The starting design was a nanobody modelled against the flagellar protein FliT from Aeromonadaceae. All structures and binding outcomes described here were computed rather than measured.

Target sequence: MTPLDELSELDTRLLAALQQPDSLEPGWLDQQLARRAALLARVIEQAQVSAEQASELVARSRRVKEAAEQTRQWFADRLARMQKGRRSVKAYQNIKRNQE

Starting design: QVQLVESVGGLVQPGDSLRLSCAASGPTGGIFAMAWFRQVPGKEREFVSHIRYSGKTEYADSVEGRFTISRDSAKRTVYLQMNTLAPEDTAAYYCAAKDYLSPSLESPEVYDSWGQGTLVTVSS

In silico complex, binder last:
Amino acid sequence: MTPLDELSELDTRLLAALQQPDSLEPGWLDQQLARRAALLARVIEQAQVSAEQASELVARSRRVKEAAEQTRQWFADRLARMQKGRRSVKAYQNIKRNQE
Amino acid sequence: QVQLVESVGGLVQPGDSLRLSCAASGPTGGIFAMAWFRQVPGKEREFVSHIRYSGKTEYADSVEGRFTISRDSAKRTVYLQMNTLAPEDTAAYYCAAKDYLSPSLESPEVYDSWGQGTLVTVSS
């Protein structure tokens, strides 16, 4: 399997997985993006892609980056909601305890 | 962490068929590939088959044509259909899952999650 084929397979998996971010561990995405960067560097270094393949790769890379950013925002928003929820529960518990 | 639970194996006669299943749970959205390995006591784990997220499959030479790996539509359960079983197929069968791309999926070292295994015995 060539590095270009491996990169295409990785991107297909990434784009499918990023449609359901609630099924992912937060560290999974960063790990896959690091692997993608290494694989992309090998593709560029080998310089064995047609103009059509290069154009498709640029377009796909833009989609991957956009999906990854949306996923990171999803995790950040979820973490913020969980932290607010914890503070709200603790505040309610403190109020109840003080009223007793 | 992904957790894997294999179905109960069994004791069968030579020439019989048996179907194993393995259900994945937890953060399964990151699974890239799932596989079956087997182990005879005192021996190393031996690759049996894998299925990639894309649907691409590979088989060990010793089982190709007799065993078929497949998965459900949600891609969280994999199956191993074992036909024409022989005494040489007697082993503990393990399900495995991998959460990143790797050039080799036939080596047990590259898999991140494992089931506890299920025994298949083919009488002699």

Residues are numbered sequentially along each chain, not by an antibody scheme. The binder sat on a largely helical surface. In CDR1, the backbone of residues 29 to 31 hydrogen-bonded to target Arg13, Ser23 and Trp28, while Phe32 lay against Arg13. In CDR2, Arg52 formed a salt bridge with target Glu9, and Tyr53 rested on Arg13 and Ala16. In CDR3, the Asp99 backbone bonded to target Trp28 and Gln32, Tyr100 lay against Arg35, and Leu101 touched Glu6 and Leu10. Each design was compared with its parent, the best design up to that point.

## Design 1

With phenylalanine in place of Tyr53 and glutamate in place of Tyr100, predicted affinity improved. Phe53, lacking the hydroxyl, kept its contacts with target Arg13 and Ala16 and added Thr12. Glu100 replaced ring packing on target Arg35 with a salt bridge, a natural match for that positive charge. Elsewhere, the binder's Thr28 backbone bonded to target Arg13, and Asp99 lost its bond to Gln32. Both substitutions were carried forward, their separate contributions unknown.

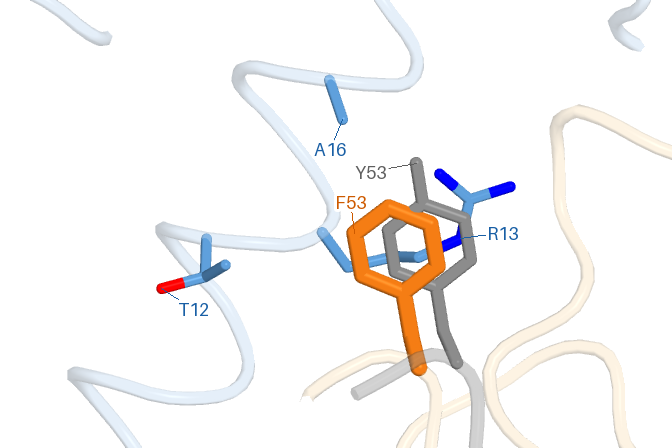
Phenylalanine in place of Tyr53 beside target Thr12, Arg13 and Ala16, with the old side chain gray, the new one orange and target residues blue. Dashes in these pictures mark polar contacts in a single prediction; a bond that most other predictions lack is treated as absent in the text.

## Design 2

The predicted effect of lysine in place of Gly30 and arginine in place of Lys56 was strongly detrimental. Gly30 had only grazed target Arg13, Ser23, Leu24 and Trp28, and Lys56 had no consistent contact. The variant could not be placed reliably, and these sparse contacts did not explain why.

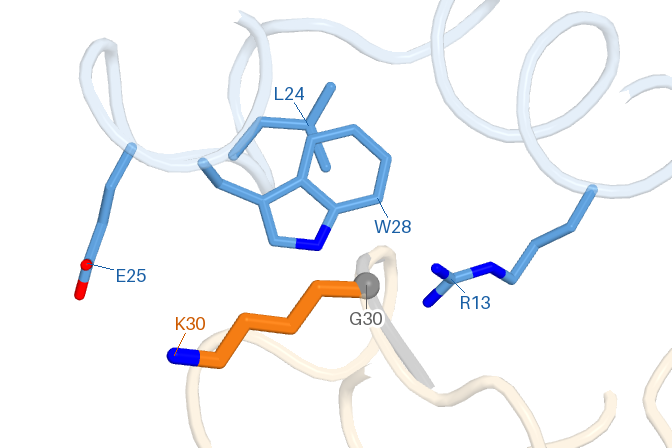
Lysine in place of Gly30, with target Arg13, Leu24, Glu25 and Trp28.

## Design 3

The binder bearing tyrosine in place of Gly29 and leucine in place of both Arg52 and Asp99 was predicted to engage the target far less tightly than the parent. No dependable complex emerged. Leucine could not reproduce the salt bridge from Arg52 to target Glu9, and the added bulk may have disturbed the backbone bonds from Gly29 and Asp99 in this parent.

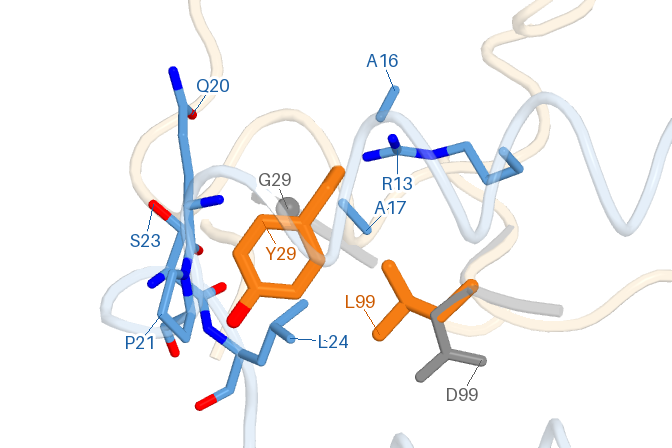
Tyrosine in place of Gly29 and leucine in place of Asp99, overlaid on the parent's pose near target Arg13, Ala17, Ser23 and Leu24.

## Design 4

Carrying arginine in place of Pro27 and valine in place of Gly30, this design fell far short of the parent in predicted binding. Pro27 had rested on target Glu25. Although arginine could in principle pair with that acid, the binding mode became uncertain, perhaps because exchanging a rigid proline and a flexible glycine reshaped CDR1.

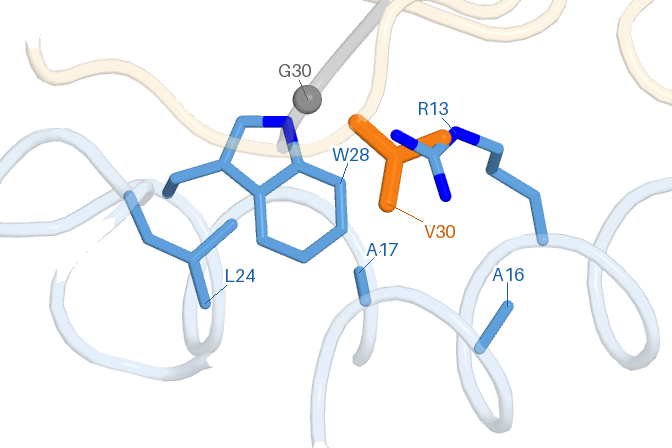
Valine in place of Gly30, overlaid on the parent's pose near target Arg13, Leu24 and Trp28.

## Design 5

Glycine in place of Arg52, with glutamate in place of Asp99, was predicted to weaken binding greatly, leaving no credible pose. Glycine offered neither the charge nor the packing that Arg52 had presented to target Glu9. Glutamate lengthened a residue whose backbone had bonded to target Trp28.

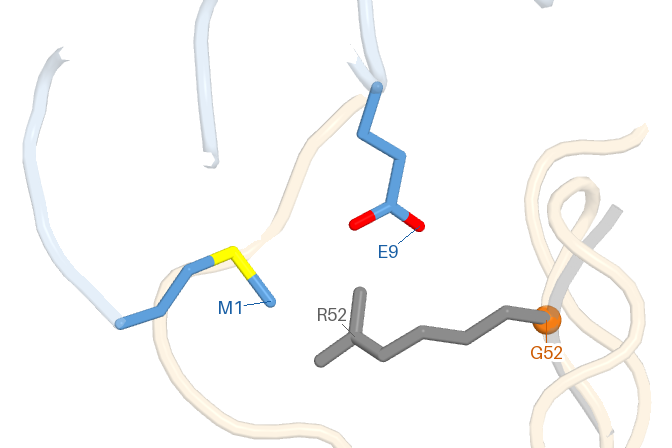
Glycine in place of Arg52, overlaid on the parent's pose near target Met1 and Glu9.

## Design 6

With leucine in place of Gly30, tyrosine in place of Phe32 and aspartate in place of Leu101, predicted affinity was severely compromised. Leu101 had lain against target Glu6 and Glu9, where another acid would probably be repelled. Phe32 had nestled among target Leu10, Arg13, Trp28 and Gln32, possibly without room for a hydroxyl. No reliable structure was available to test either idea.

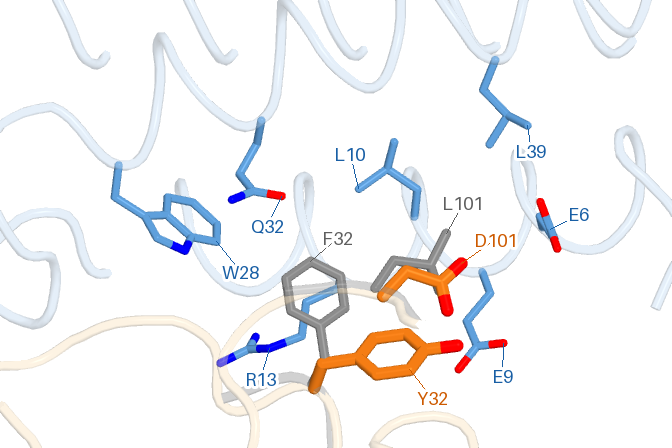
Aspartate in place of Leu101 and tyrosine in place of Phe32, overlaid on the parent's pose near target Glu6, Glu9, Leu10 and Trp28.

## Design 7

The computed effect of arginine in place of both Gly29 and Gly30, leucine in place of Phe32 and asparagine in place of Glu100 was highly unfavorable, and the pose was unresolved. Neutral asparagine could not keep the salt bridge to target Arg35, and the new arginines may have brought too much positive charge near target Arg13.

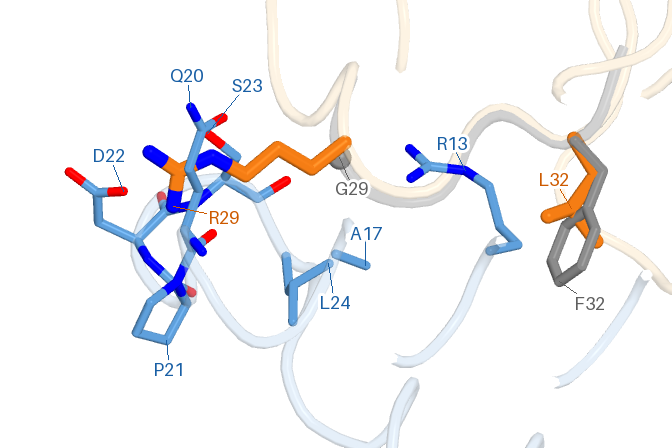
Arginine in place of Gly29 and leucine in place of Phe32, overlaid on the parent's pose near target Arg13, Ser23 and Leu24.

## Design 8

The binder with phenylalanine in place of Gly30 and tryptophan in place of Phe53 was expected to bind much less tightly than the parent. Phe53 had fitted against target Thr12, Arg13 and Ala16. Larger rings on both loops may have crowded Arg13, but no trustworthy complex was obtained.

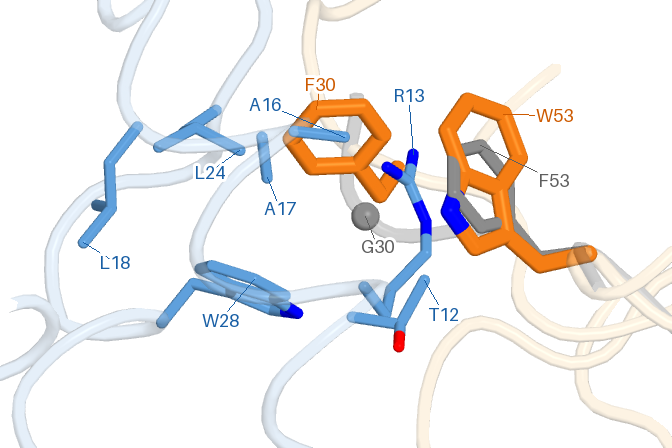
Tryptophan in place of Phe53 and phenylalanine in place of Gly30, overlaid on the parent's pose near target Thr12, Arg13, Ala16 and Trp28.

## Design 9

This design, with asparagine in place of Thr28, tyrosine in place of Gly29, serine in place of Asp99 and isoleucine in place of Leu101, substantially underperformed the parent in predicted binding. Residues 28, 29 and 99 had used their backbones to bond to target Arg13, Ser23 and Trp28. Such bonds depend on loop shape, which may have changed, as the variant had no convincing placement.

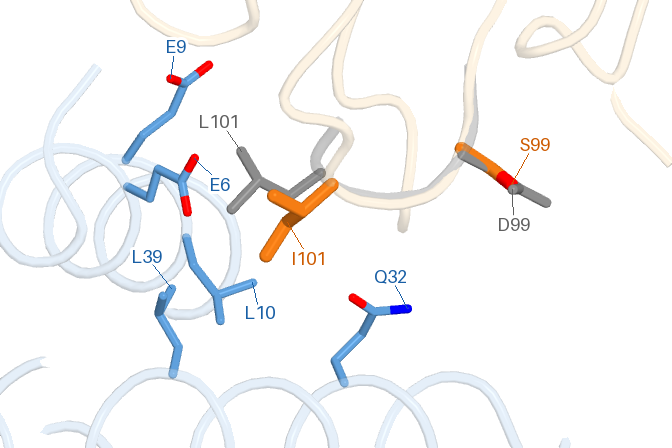
Isoleucine in place of Leu101 and serine in place of Asp99, overlaid on the parent's pose near target Glu6, Glu9, Leu10 and Gln32.

## Design 10

Serine in place of Gly30, tryptophan in place of Phe53, glycine in place of Asp99 and arginine in place of Glu100 together weakened predicted binding sharply. The complex was poorly defined. Reversing the charge that had paired with target Arg35 was a plausible cause, though not an isolated one.

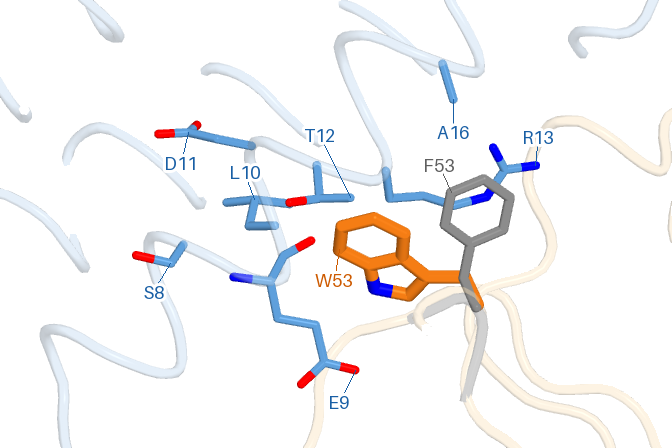
Tryptophan in place of Phe53, overlaid on the parent's pose near target Glu9, Thr12, Arg13 and Ala16.

## Design 11

With glutamine in place of Gly29 and tyrosine in place of Phe32, modelled affinity dropped steeply and no pose could be trusted. Both old residues had contacted target Arg13, Gly29 through its backbone and Phe32 through packing. Enlarging both may have overfilled the space around it.

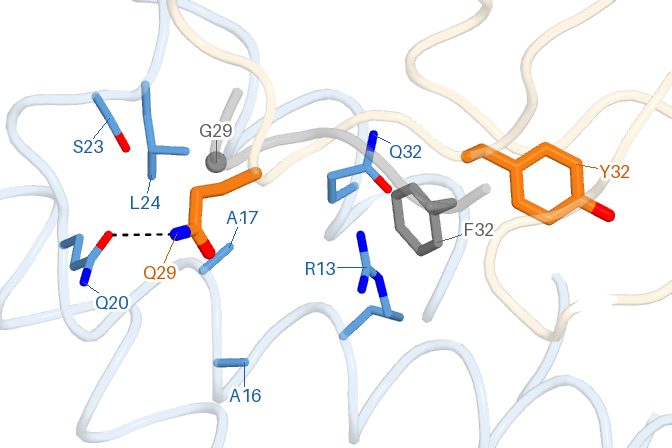
Glutamine in place of Gly29 and tyrosine in place of Phe32, with target Arg13, Ser23, Leu24 and Gln32.

## Design 12

The predicted effect of aspartate in place of Gly30, tyrosine in place of Phe32 and phenylalanine in place of Arg52 was very damaging. The binder lost the charge that had paired with target Glu9 and gained an acid near target Glu25. As in the earlier designs containing Tyr32, its position on the target was uncertain.

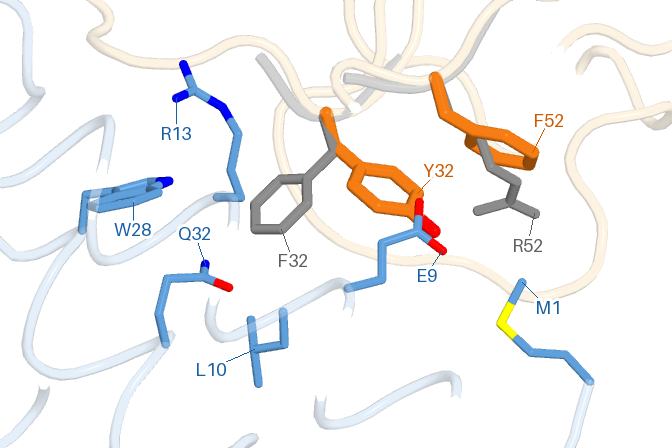
Tyrosine in place of Phe32 and phenylalanine in place of Arg52, overlaid on the parent's pose near target Glu9, Leu10, Arg13 and Trp28.

## Design 13

The binder bearing aspartate in place of Pro27, valine in place of Ile31, isoleucine in place of Phe32 and lysine in place of Arg52 was predicted to hold the target far more weakly than the parent. Lysine preserved the charge facing target Glu9, yet no reliable pose resulted. Asp27 may have been repelled by target Glu25, and branched Ile32 may have fitted the former ring's site poorly.

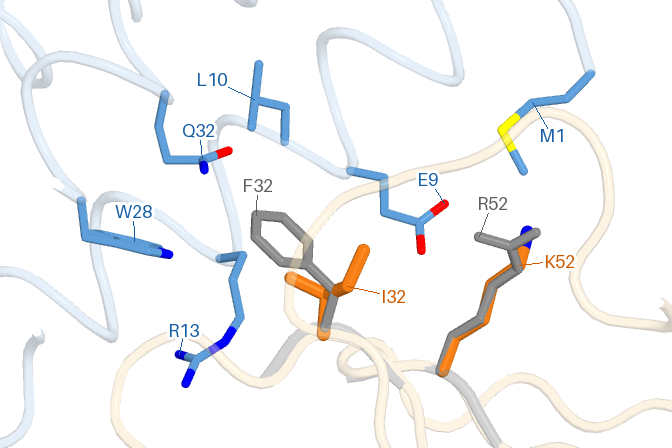
Isoleucine in place of Phe32 and lysine in place of Arg52, overlaid on the parent's pose near target Glu9, Leu10, Arg13 and Trp28.

## Design 14

Carrying tyrosine in place of Gly29, glycine in place of Phe32 and leucine in place of both Arg52 and Asp99, this design far outperformed the parent in predicted binding. The pose shifted. Tyr29 kept the backbone bond to target Arg13, laid its ring against Ala17, Leu24 and Trp28, and hydrogen-bonded to the backbone of Ser23 and Glu25. Gly32 only brushed target Arg13, and the Leu99 backbone bonded to that arginine instead of Trp28.

Leu52 touched target Glu9 without a salt bridge, while the binder's Ser54 gained hydrogen bonds to that acid. Glu100 added a salt bridge to target Arg13. The binder's Gln1 and Pro27 released target Glu25, and Thr28 released Arg13.

Only Gly32 distinguished this design from design 3, so it was decisive in this combination. Removing the ring probably allowed the binder to settle into a position that suited the other changes. All four substitutions were carried forward.

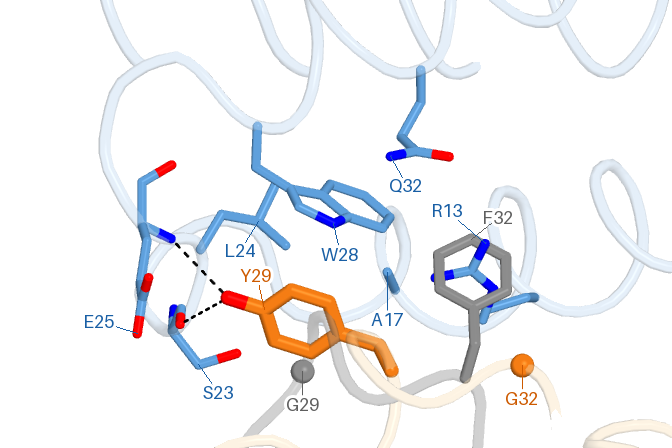
Tyrosine in place of Gly29 and glycine in place of Phe32, with target Arg13, Ala17, Ser23, Leu24, Glu25 and Trp28.

## Design 15

Lysine in place of Gly30, glycine in place of Pro103 and threonine in place of Val110 together improved predicted binding greatly. Where Gly30 had made only glancing contact, Lys30 lay along target Trp28, formed a salt bridge with Glu25 and bonded to Arg13 through its backbone. Tyr29 gave up its bonds to target Arg13 and Ser23.

In CDR3, position 103 lost its backbone bond to target Met1, the Ser102 backbone gained one to Glu6, and position 110 remained without steady contact. Lys30 offered the clearest explanation but was not tested alone. The contrast with design 2 suggested that its value depended on the shifted pose or the accompanying substitutions. All three were carried forward.

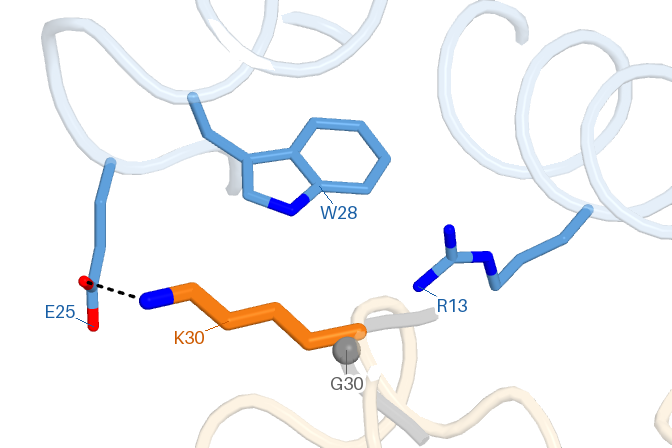
Lysine in place of Gly30, with target Arg13, Glu25 and Trp28.

## Design 16

With serine in place of Gly32, phenylalanine in place of Leu52 and aspartate in place of Glu100, predicted affinity declined. Ser32 gained a hydrogen bond to target Arg13, and Phe52 touched Met1 and Glu9 as leucine had. Asp100 kept the salt bridge to target Arg35 but lost Arg13 and Gln32, probably because it was shorter. Backbone bonds from Lys30 and Leu99 to target Arg13, and from Ser102 to Glu6, also disappeared. The parent was retained.

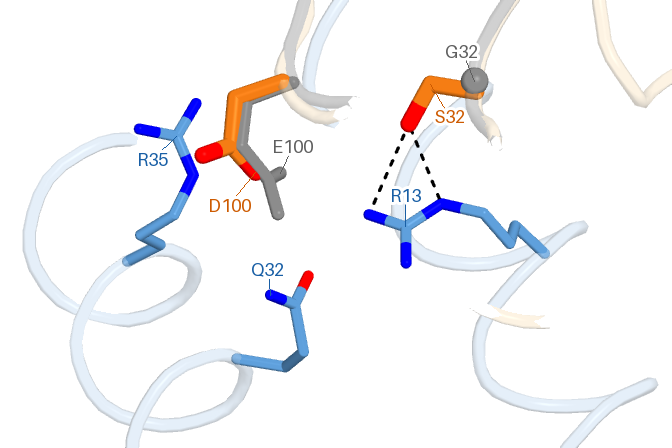
Aspartate in place of Glu100 and serine in place of Gly32, with target Arg13, Gln32 and Arg35.

## Design 17

The expected effect on affinity of arginine in place of Tyr29, lysine in place of Leu52 and valine in place of Leu105 was strongly adverse, with no well-supported pose. Charged arginine was probably a poor replacement for a ring resting on target Ala17, Leu24 and Trp28. Leu52 had contacted target Met1 and Glu9, whereas Leu105 had only grazed Met1.

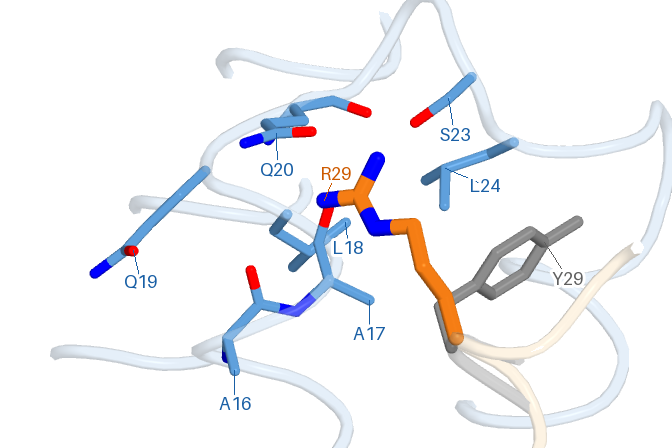
Arginine in place of Tyr29, overlaid on the parent's pose near target Ala17, Ser23 and Leu24.

## Design 18

The binder with glycine in place of Tyr29 and isoleucine in place of Ser54 was predicted to engage the target much less tightly than the parent. Glycine removed the ring from the target's hydrophobic patch, and isoleucine lacked the hydroxyl that had bonded to target Glu9. Either loss might explain the absence of a dependable pose.

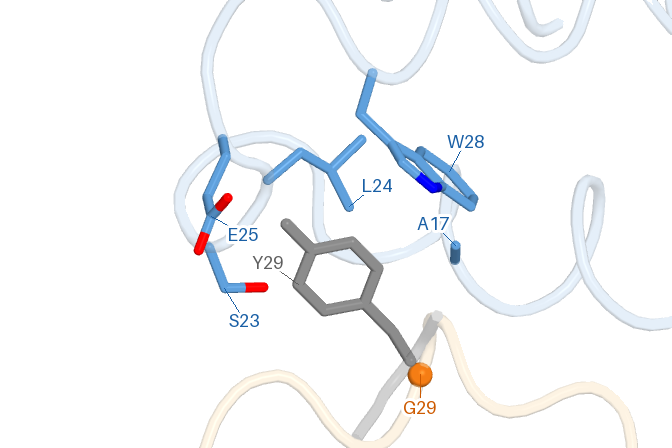
Glycine in place of Tyr29, overlaid on the parent's pose near target Ala17, Leu24, Glu25 and Trp28.

## What the predictions favor

Design 15 was the best overall, with a confidently modelled interface and far stronger predicted binding than the starting design.

Final design: QVQLVESVGGLVQPGDSLRLSCAASGPTYKIGAMAWFRQVPGKEREFVSHILFSGKTEYADSVEGRFTISRDSAKRTVYLQMNTLAPEDTAAYYCAAKLELSGSLESPETYDSWGQGTLVTVSS

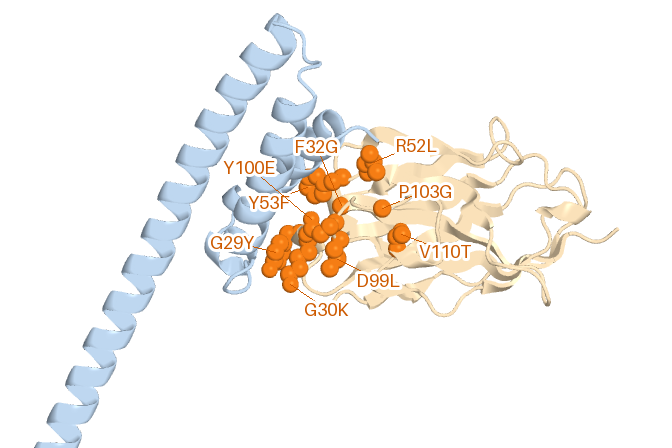
The whole final complex, with the target pale blue, the binder pale orange and the side chains that differ from the start as orange spheres.

In CDR1, the predictions favor tyrosine at 29 to cover target Ala17, Leu24 and Trp28, lysine at 30 to reach Glu25, and glycine at 32, apparently to make room. In CDR2, they favor leucine at 52 against target Met1 and Glu9, phenylalanine at 53 on Thr12, Arg13 and Ala16, and a hydroxyl at 54 for Glu9. In CDR3, they favor glutamate at 100, long enough to span target Arg13 and Arg35, and leucine at 101 against Met1 and Glu9. The backbones of binder residues 30 and 99 should remain able to bond to target Arg13, and that of 102 to Glu6.

Although these changes were tested only in combination, the predictions argue against tryptophan at 53, a shorter, neutral or positive residue at 100, and an acid at 101. They also discourage removing Tyr29 from the final pose or pairing it with a bulky residue at 32.